Tuning an antibody Fv against an ACT domain protein

The starting design was an antibody Fv, with loops from its heavy chain (HC) and light chain (LC) set across a helix and neighbouring loops of an ACT domain-containing protein from Actinomycetes.

Target: MSLGVAEPDLDVPDCDGPDGDVPERAGRTVTVFTARVVETRGLLARIAVQLNPYDVRELALSLEDNQLQVTVEGNGFDANRVAARLDKIVGVLDVTYS

Starting design: VH: QVQLQESGPGLVKPSQTLSLTCTVSGGSISSGDSVWSWIRQPPGKGLEWIGVIFADGRTDYSPSLKSRVSISWDTSKNQFSLKLSSVTPADTAVYYCARLIMIDFSVIFYYWGQGTMVTVSS VL: QSALTQPPSVSGTPGQSVTISCAGANNNIDSGYHVSWYQQLPGTAPKLMIYKNSKRPSGIPDRFSGSKSGNTASLTISGLQAEDEADYYCASPDDDEPQVFGTGTKLTVL

In silico complex, binder last:
Amino acid sequence: MSLGVAEPDLDVPDCDGPDGDVPERAGRTVTVFTARVVETRGLLARIAVQLNPYDVRELALSLEDNQLQVTVEGNGFDANRVAARLDKIVGVLDVTYS
Amino acid sequence: QVQLQESGPGLVKPSQTLSLTCTVSGGSISSGDSVWSWIRQPPGKGLEWIGVIFADGRTDYSPSLKSRVSISWDTSKNQFSLKLSSVTPADTAVYYCARLIMIDFSVIFYYWGQGTMVTVSS
Amino acid sequence: QSALTQPPSVSGTPGQSVTISCAGANNNIDSGYHVSWYQQLPGTAPKLMIYKNSKRPSGIPDRFSGSKSGNTASLTISGLQAEDEADYYCASPDDDEPQVFGTGTKLTVL
Repeated sequence: MSLGVAEPDLDVPDCDGPDGDVPERAGRTVTVFTARVVETRGLLARIAVQLNPYDVRELALSLEDNQLQVTVEGNGFDANRVAARLDKIVGVLDVTYS
Repeated sequence: QVQLQESGPGLVKPSQTLSLTCTVSGGSISSGDSVWSWIRQPPGKGLEWIGVIFADGRTDYSPSLKSRVSISWDTSKNQFSLKLSSVTPADTAVYYCARLIMIDFSVIFYYWGQGTMVTVSS
Repeated sequence: QSALTQPPSVSGTPGQSVTISCAGANNNIDSGYHVSWYQQLPGTAPKLMIYKNSKRPSGIPDRFSGSKSGNTASLTISGLQAEDEADYYCASPDDDEPQVFGTGTKLTVL
């Protein structure tokens, strides 16, 4: 599996309808979480469910390189809590953030 | 196209175990990153999430129900099931099964079954 | 377990706009958590109308719009039609649940 943005193995309809709303980004913090990964079944879906509370800008999961990188943007979120949630996922190790 | 259908008894006596099955068609329950869920709705009230089961069989449950609930699956029948023990009349509800999808990094309940009414009464 | 607070009911006449509010518990909405909206017609399962605060799935008319400001999300239905009469639920994740549903709002079209 190569680098890139990946969605879970979910069957989705086309959701790119007209969208006139542009999210405001003033005053928001951007944090990048990096972790090592070990391949386990359903890893991407478990990561997605744990990150569901947060505004994820980018997610790159490379099982070939044993790496997860997640960019979270938000106002007032606790990066230590996000890191702790990721670290609890079986197959996710050594979570750091900047 | 994924379709979900709930089945099980419509009447359960207090203190017994409520047992429901969701039969999935149009897709495999064990495929890749599949996430399957049970949700309930008491009559005249709102929706309450019960729990999820992931493609690897791991589960996660609502804290309020965790001590009484289990979700399991039978991949040979393409089904997943809910057991809720020690039921009371407060567990009377329409029970839905659902498949969660990820759209633009948001996890949402997109595919729903029709729902099945379960009444807990003597 | 926290719930998202919605007015119990709202009403409007055909052609009007109505807005349904959704106030988050513990500042979840203000902390960047995404809000979705579900429509439940009588006797049916919920249907996704809005996800990620303001986005519409394919097939949802653009007269349904969502927004978020502070700890409050809003669903606005413009050009109200009789078939819009339904229950509406906001939903947003929290630390323990993939989606926490709001208390629900019954929309009546007069």

All structures and outcomes here were computed, and none was measured in an experiment. Numbering runs sequentially along each chain, not by an antibody scheme, and residues without an HC or LC label belong to the target.

HC F54, HC M102 and HC V107 covered the target helix around R46, A48 and V49, while HC F105 reached toward L59 on a strand. The light chain lay over the loop from P53 to D55. Salt bridges joined HC D56 to R46 and LC D95 to R81.

Round 1 tried LC Y33E + LC Y51F. The first tyrosine rested on P53 and Y54, and the second had no consistent contact. The variant ranked about level with the start and was not kept. In a shifted pose, LC E33 formed a salt bridge with R28 but sat near the like-charged D55, while LC F51 met C15 and the heavy chain picked up contacts. Gains and costs may have cancelled.

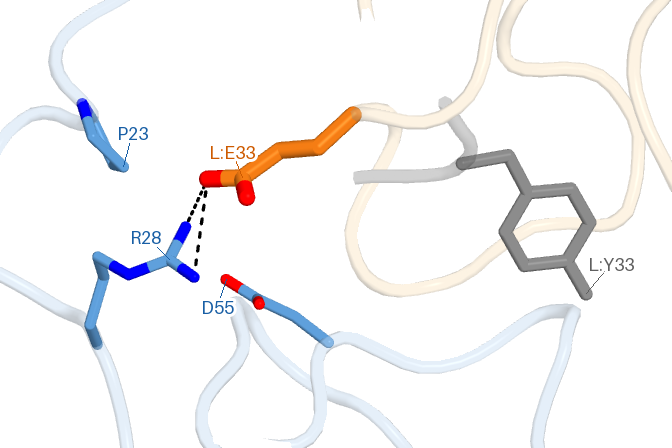
LC Y33E near P23, R28 and D55, with the old binder laid onto the new pose; old side chains are gray, new ones orange and target residues blue. The close-ups each come from a single predicted structure, whose polar contacts are dashed; some don't hold up in repeat predictions, and the text doesn't count them.

Round 2 combined HC S30F + LC D30R + LC P93N. The serine's backbone hydrogen-bonded to R41, the aspartate grazed N75, and the proline lay against N52 and P53. This design ranked lower. It could not be placed reliably on the target, so no contacts explain the drop.

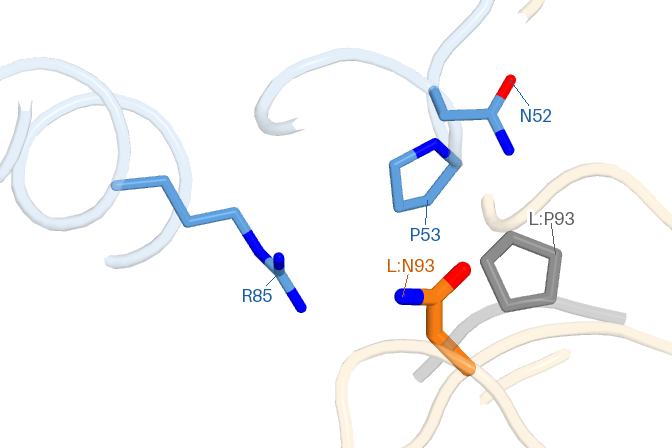
LC P93N with target residues N52, P53 and R85.

Round 3 made HC Y111N + LC D30E, replacing a tyrosine with no regular target partner and the aspartate beside N75. It was a poorer predicted binder, and the start remained the running best. Again the pose was uncertain, leaving the cause open.

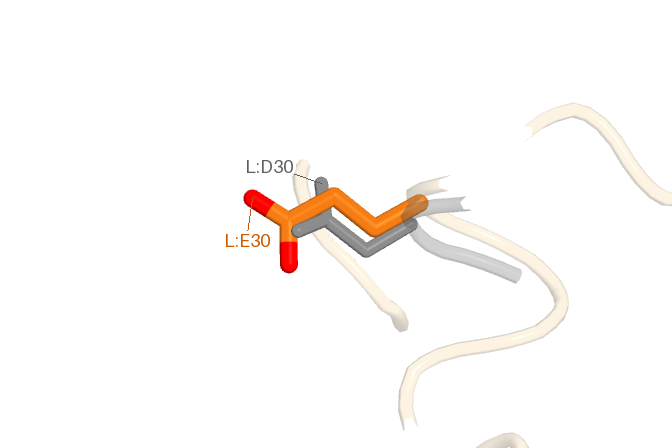
LC D30E, with no target residue close enough to draw.

Round 4 introduced HC F105Y + LC D95E. The phenylalanine touched V5, V56 and L59; the aspartate paired with R81 and bonded through its backbone to R85. The variant was predicted to bind far more tightly and became the running best. HC Y105 now lay along V56, R57, E58 and L59. LC E95 kept both arginine interactions, packed against R85 and added a hydrogen bond to Y54. Glutamate's extra reach and tyrosine's polar tip may each suit these partly polar surfaces, but their effects were not separated.

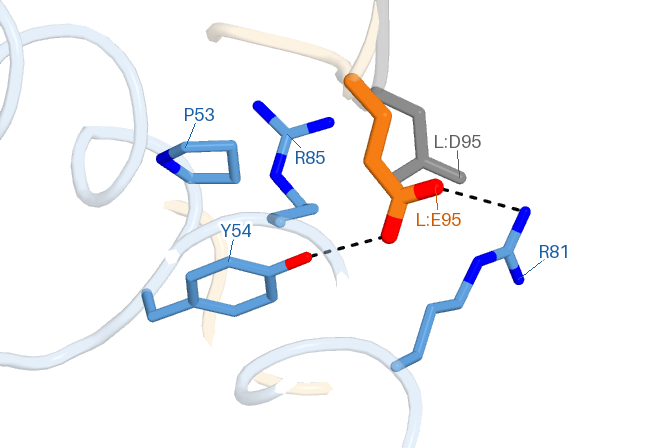
LC D95E among P53, Y54, R81 and R85.

Round 5 tested HC V35I + HC D60E + HC M102W. The valine only brushed A45 and V49, the aspartate had no lasting contact, and the methionine by now just grazed A48. The design ranked higher, and all three mutations were carried forward. The pose moved, with HC I35 against A45, HC E60 hydrogen-bonded to Q50, and HC W102 spanning L44, A48 and L59. HC Y105 also gained a hydrogen bond to the backbone of L59. The larger side chains plausibly closed gaps along the helix.

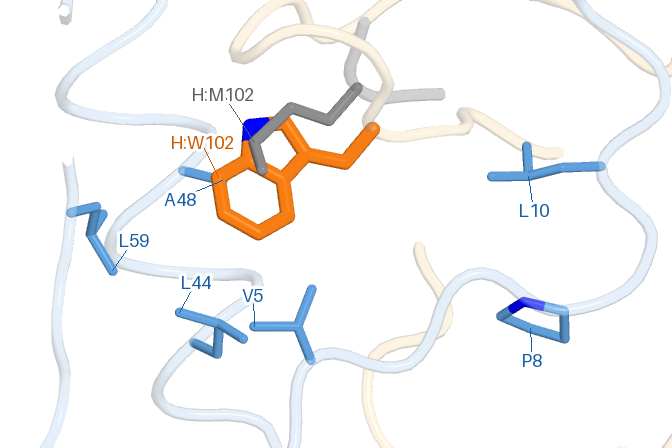
HC M102W with nearby target residues, including L44, A48 and L59.

Round 6 brought LC N28D + LC G32D + LC Q99F. Neither the asparagine nor the glycine engaged the target consistently, and the glutamine skimmed N52. This was a better predicted binder and took over as the running best. In an adjusted pose, LC D32 formed a salt bridge with R28, touched G74 and hydrogen-bonded to the backbone of N75. LC F99 covered V49, while LC D28 found no partner. The new charge pair and hydrophobic contact apparently outweighed losing LC E95's packing on R85 and LC P98's backbone bond to N52.

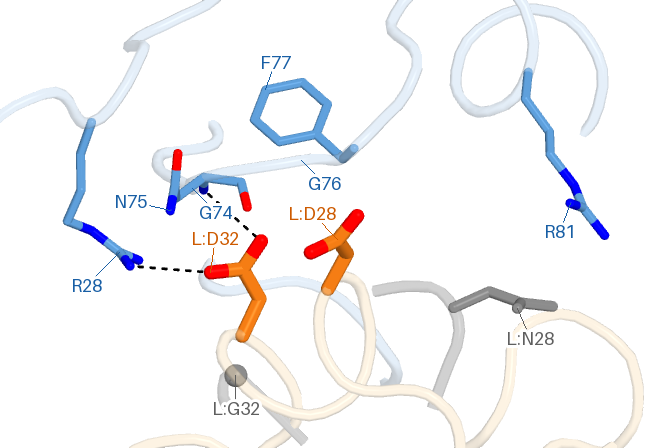
LC G32D + LC N28D, shown with R28, G74, N75, G76, F77 and R81.

Round 7 tried LC S54D + LC S58I, at two serines without stable target contacts. The ranking was essentially unchanged, so neither was retained. The pose shifted and LC H34 gained a hydrogen bond to D55, but both new side chains stayed unengaged, which probably explains the flat result.

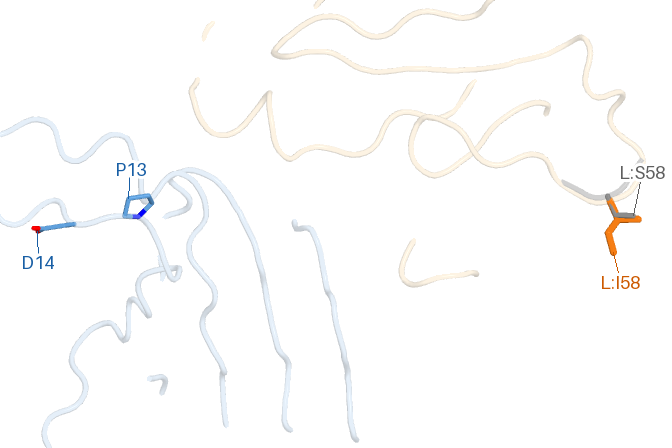
LC S58I with P13 and D14 of the target.

Round 8 made HC V107F + LC H34R + LC P93V. The valine sat on A48, V49 and N52, with a backbone hydrogen bond to N52. The histidine touched D55, and the proline N52 and P53. The variant ranked far lower and was dropped. HC F107 kept the packing partners but lost the hydrogen bond, LC R34 bonded to the backbones of N52 and Y54, and LC V93 kept the proline's neighbours. Despite other light-chain gains, HC W102 lost L59 and LC F99 lost V49. Extra bulk may have crowded the centre of the interface.

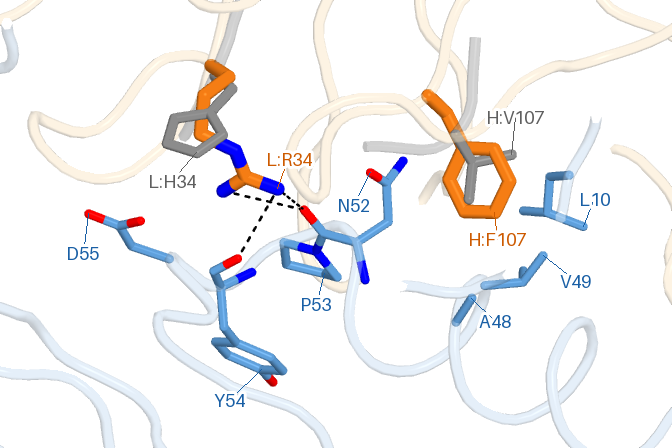
HC V107F + LC H34R, with target residues including A48, V49, N52, Y54 and D55.

Round 9 paired HC D33N + LC S54D. The aspartate leaned on L44, and the serine had no regular partner. Predicted binding stayed about the same, as did the running best. In a shifted pose, HC N33 packed against L44 and A45 and hydrogen-bonded to their backbones. Such bonds may do little more than replace bonds to water.

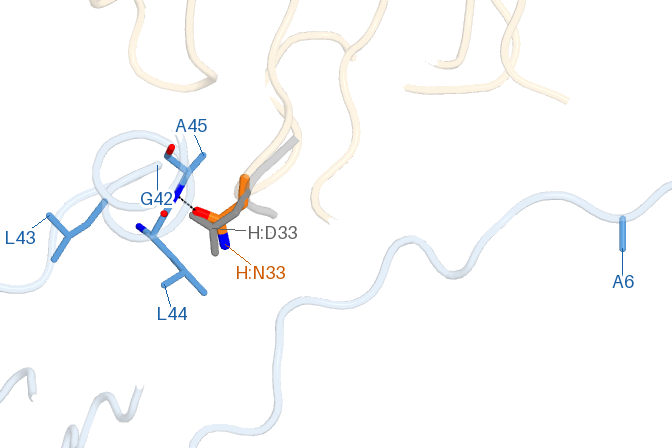
HC D33N beside A6, G42, L43, L44 and A45.

Round 10 tested LC Y33K + LC P57L + LC S58D. Of the old residues, only the tyrosine held a contact, with P53. The design ranked about level and was set aside. The pose moved, LC K33 merely brushed P53, and the other two stayed unengaged. Together with round 1, this suggests that the ring of LC Y33 contributed little.

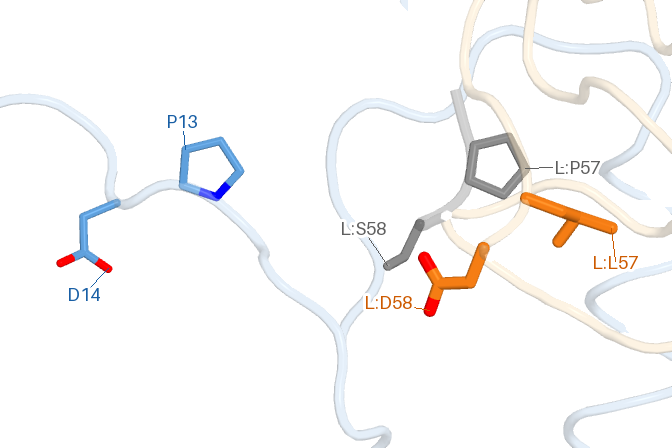
LC S58D + LC P57L, shown with P13 and D14.

Round 11 introduced HC S30T + HC D56R + HC Y105W. The serine's backbone bonded to R41, the aspartate touched R41 and paired with R46, and the tyrosine lay along V56 to L59, bonding to the L59 backbone. The variant was predicted to bind far more weakly. In the altered pose, HC T30 lost its contact and HC R56 traded the salt bridge for a positive charge near R41. HC W105 touched A6, A48, V56 and L59 without the hydrogen bond. HC W102 also lost L59, and LC E95 lost Y54. Charge repulsion and the missing polar bonds are both plausible causes.

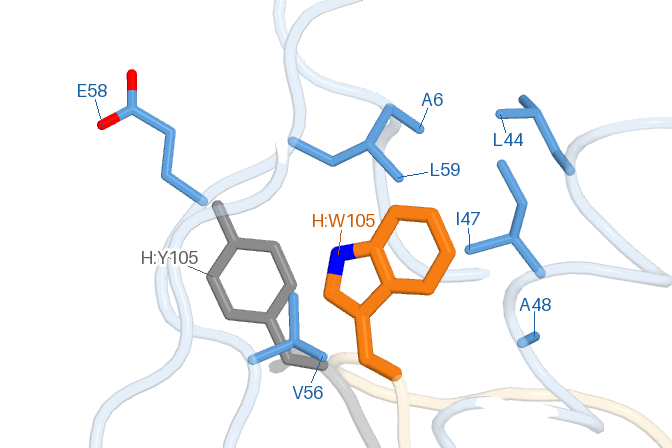
HC Y105W among target residues including A6, A48, V56 and L59.

Round 12 combined HC I35V + HC Y110I + LC S58G. The isoleucine rested on A45, while the other two had no persistent contacts. It ranked lower than the running best. HC V35 scarcely reached A45, HC I110 stayed unengaged, and LC G58 grazed V12. Looser helix packing could explain the decline, although changes within the antibody might also have contributed.

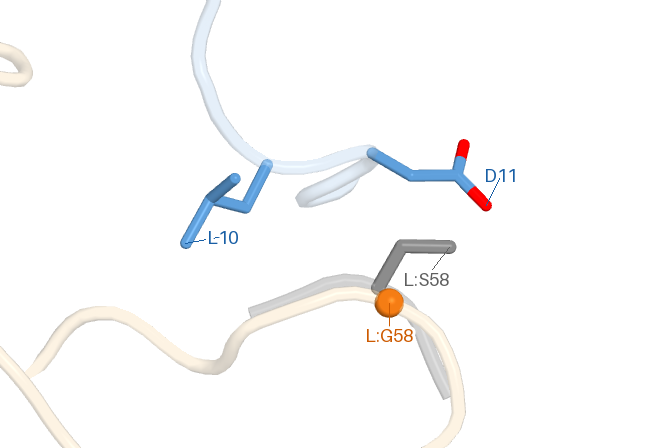
LC S58G near L10 and D11, with the old binder laid onto the new pose.

Round 13 made HC I35V + LC D32G + LC E95D. The isoleucine touched A45, the aspartate engaged R28, G74 and N75, and the glutamate held Y54, R81 and R85. The result was a far poorer predicted binder. The pose shifted, HC V35 only skimmed the helix, and LC G32 had no partner. LC D95 kept the arginines but lost Y54. The drop exceeded that of round 12, which shared HC I35V, suggesting that one or both light-chain acids mattered.

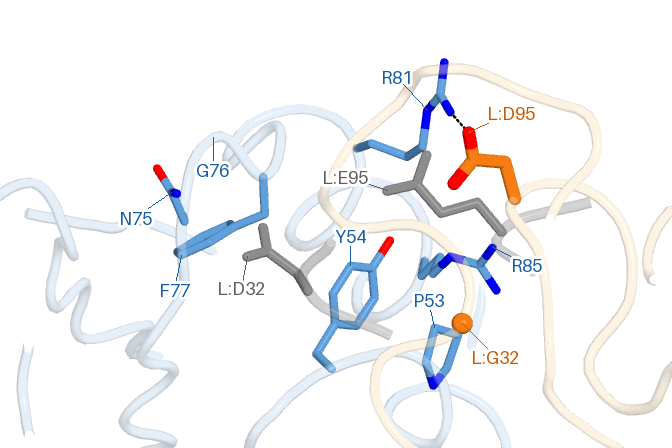
LC E95D + LC D32G, with target residues including Y54, N75, R81 and R85.

Round 14 tried HC I35L + LC S58A, changing the isoleucine on A45 and an unengaged serine. The variant ranked lower. Yet HC L35 packed against both A45 and V49, LC A58 gained packing and a backbone hydrogen bond with D14, and LC H34 bonded to D55. These contacts do not explain the loss, though isoleucine's particular shape may fit better than leucine's.

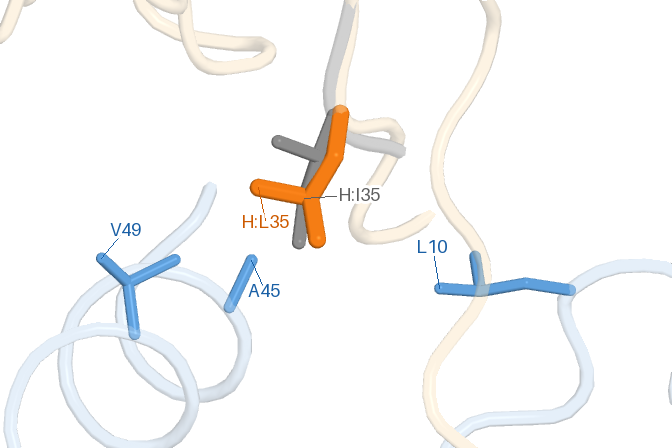
HC I35L with L10, A45 and V49.

Round 15 tested HC E60I + HC S106Q + HC V107G. The glutamate bonded to Q50, the serine brushed N52, and the valine covered A48, V49 and N52. Predicted binding was far weaker. HC I60 could not make the hydrogen bond, HC Q106 still only grazed N52, and HC G107 kept its backbone bond to N52 but none of the packing. HC W102 moved from L44 and L59 to V49 and N52, perhaps toward the vacated space. With round 8, this hints that HC position 107 suits a mid-sized side chain.

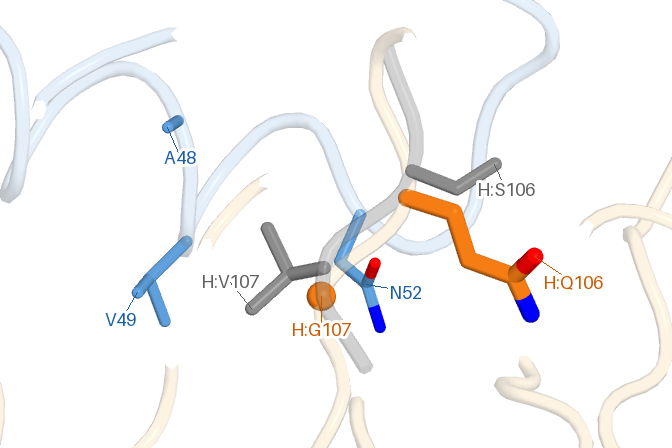
HC V107G + HC S106Q beside A48, V49 and N52.

Round 16 paired HC S31P + HC Y111L. The serine lightly touched R41, and the tyrosine had no consistent target contact. The design ranked far lower, and no reliable pose emerged. Both replacements of HC Y111 coincided with an uncertain pose, so it may support the antibody's own structure, but proline could also have distorted its loop here.

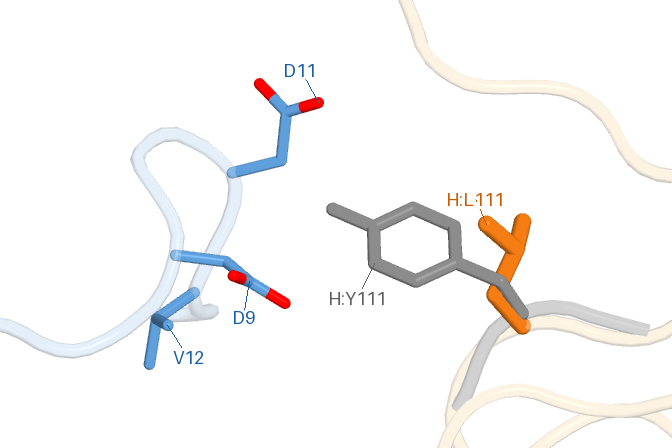
HC Y111L near D9, D11 and V12, with the variant laid onto the earlier design's pose.

The best design overall came from round 6. It carried HC V35I + HC D60E + HC M102W + HC F105Y and LC N28D + LC G32D + LC D95E + LC Q99F, ranked far higher than the start, and had a confidently predicted interface.

Final design: VH: QVQLQESGPGLVKPSQTLSLTCTVSGGSISSGDSIWSWIRQPPGKGLEWIGVIFADGRTEYSPSLKSRVSISWDTSKNQFSLKLSSVTPADTAVYYCARLIWIDYSVIFYYWGQGTMVTVSS VL: QSALTQPPSVSGTPGQSVTISCAGANNDIDSDYHVSWYQQLPGTAPKLMIYKNSKRPSGIPDRFSGSKSGNTASLTISGLQAEDEADYYCASPDEDEPFVFGTGTKLTVL

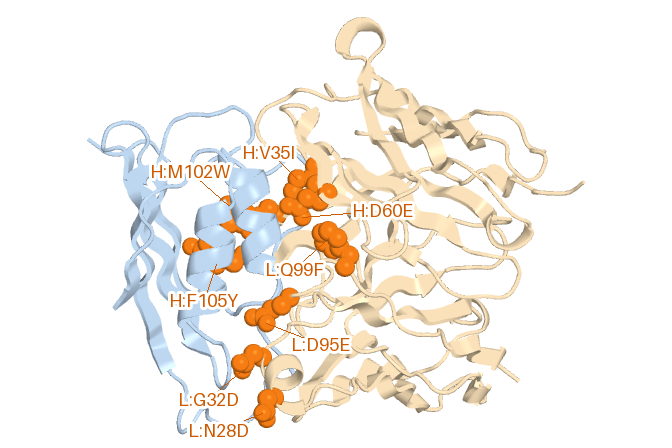
The whole final complex, with the target pale blue, the binder pale orange and side chains that differ from the start as orange spheres.

For this target, the predictions favor fitted hydrophobic cover over L44, A45, A48 and V49, supplied by the branched HC I35 and HC V107 and the aromatic HC F54, HC W102 and LC F99. Beside that patch, they favor a ring that can also hydrogen-bond to the L59 backbone, as HC Y105 did. Around the edge, they favor acids with suitable reach: HC D56 for R46, HC E60 for Q50, LC D32 for R28, and LC E95 for both R81 and Y54. Because the mutations came in groups, each individual preference is an inference.

The predictions argue against a positive charge facing R41 and R46, a much larger or smaller residue in place of HC V107, and valine or leucine in place of HC I35. They also suggest keeping HC Y111 despite its lack of target contacts. LC Y33 and LC S54 tolerated change, and extra contacts alone did not ensure a better predicted binder.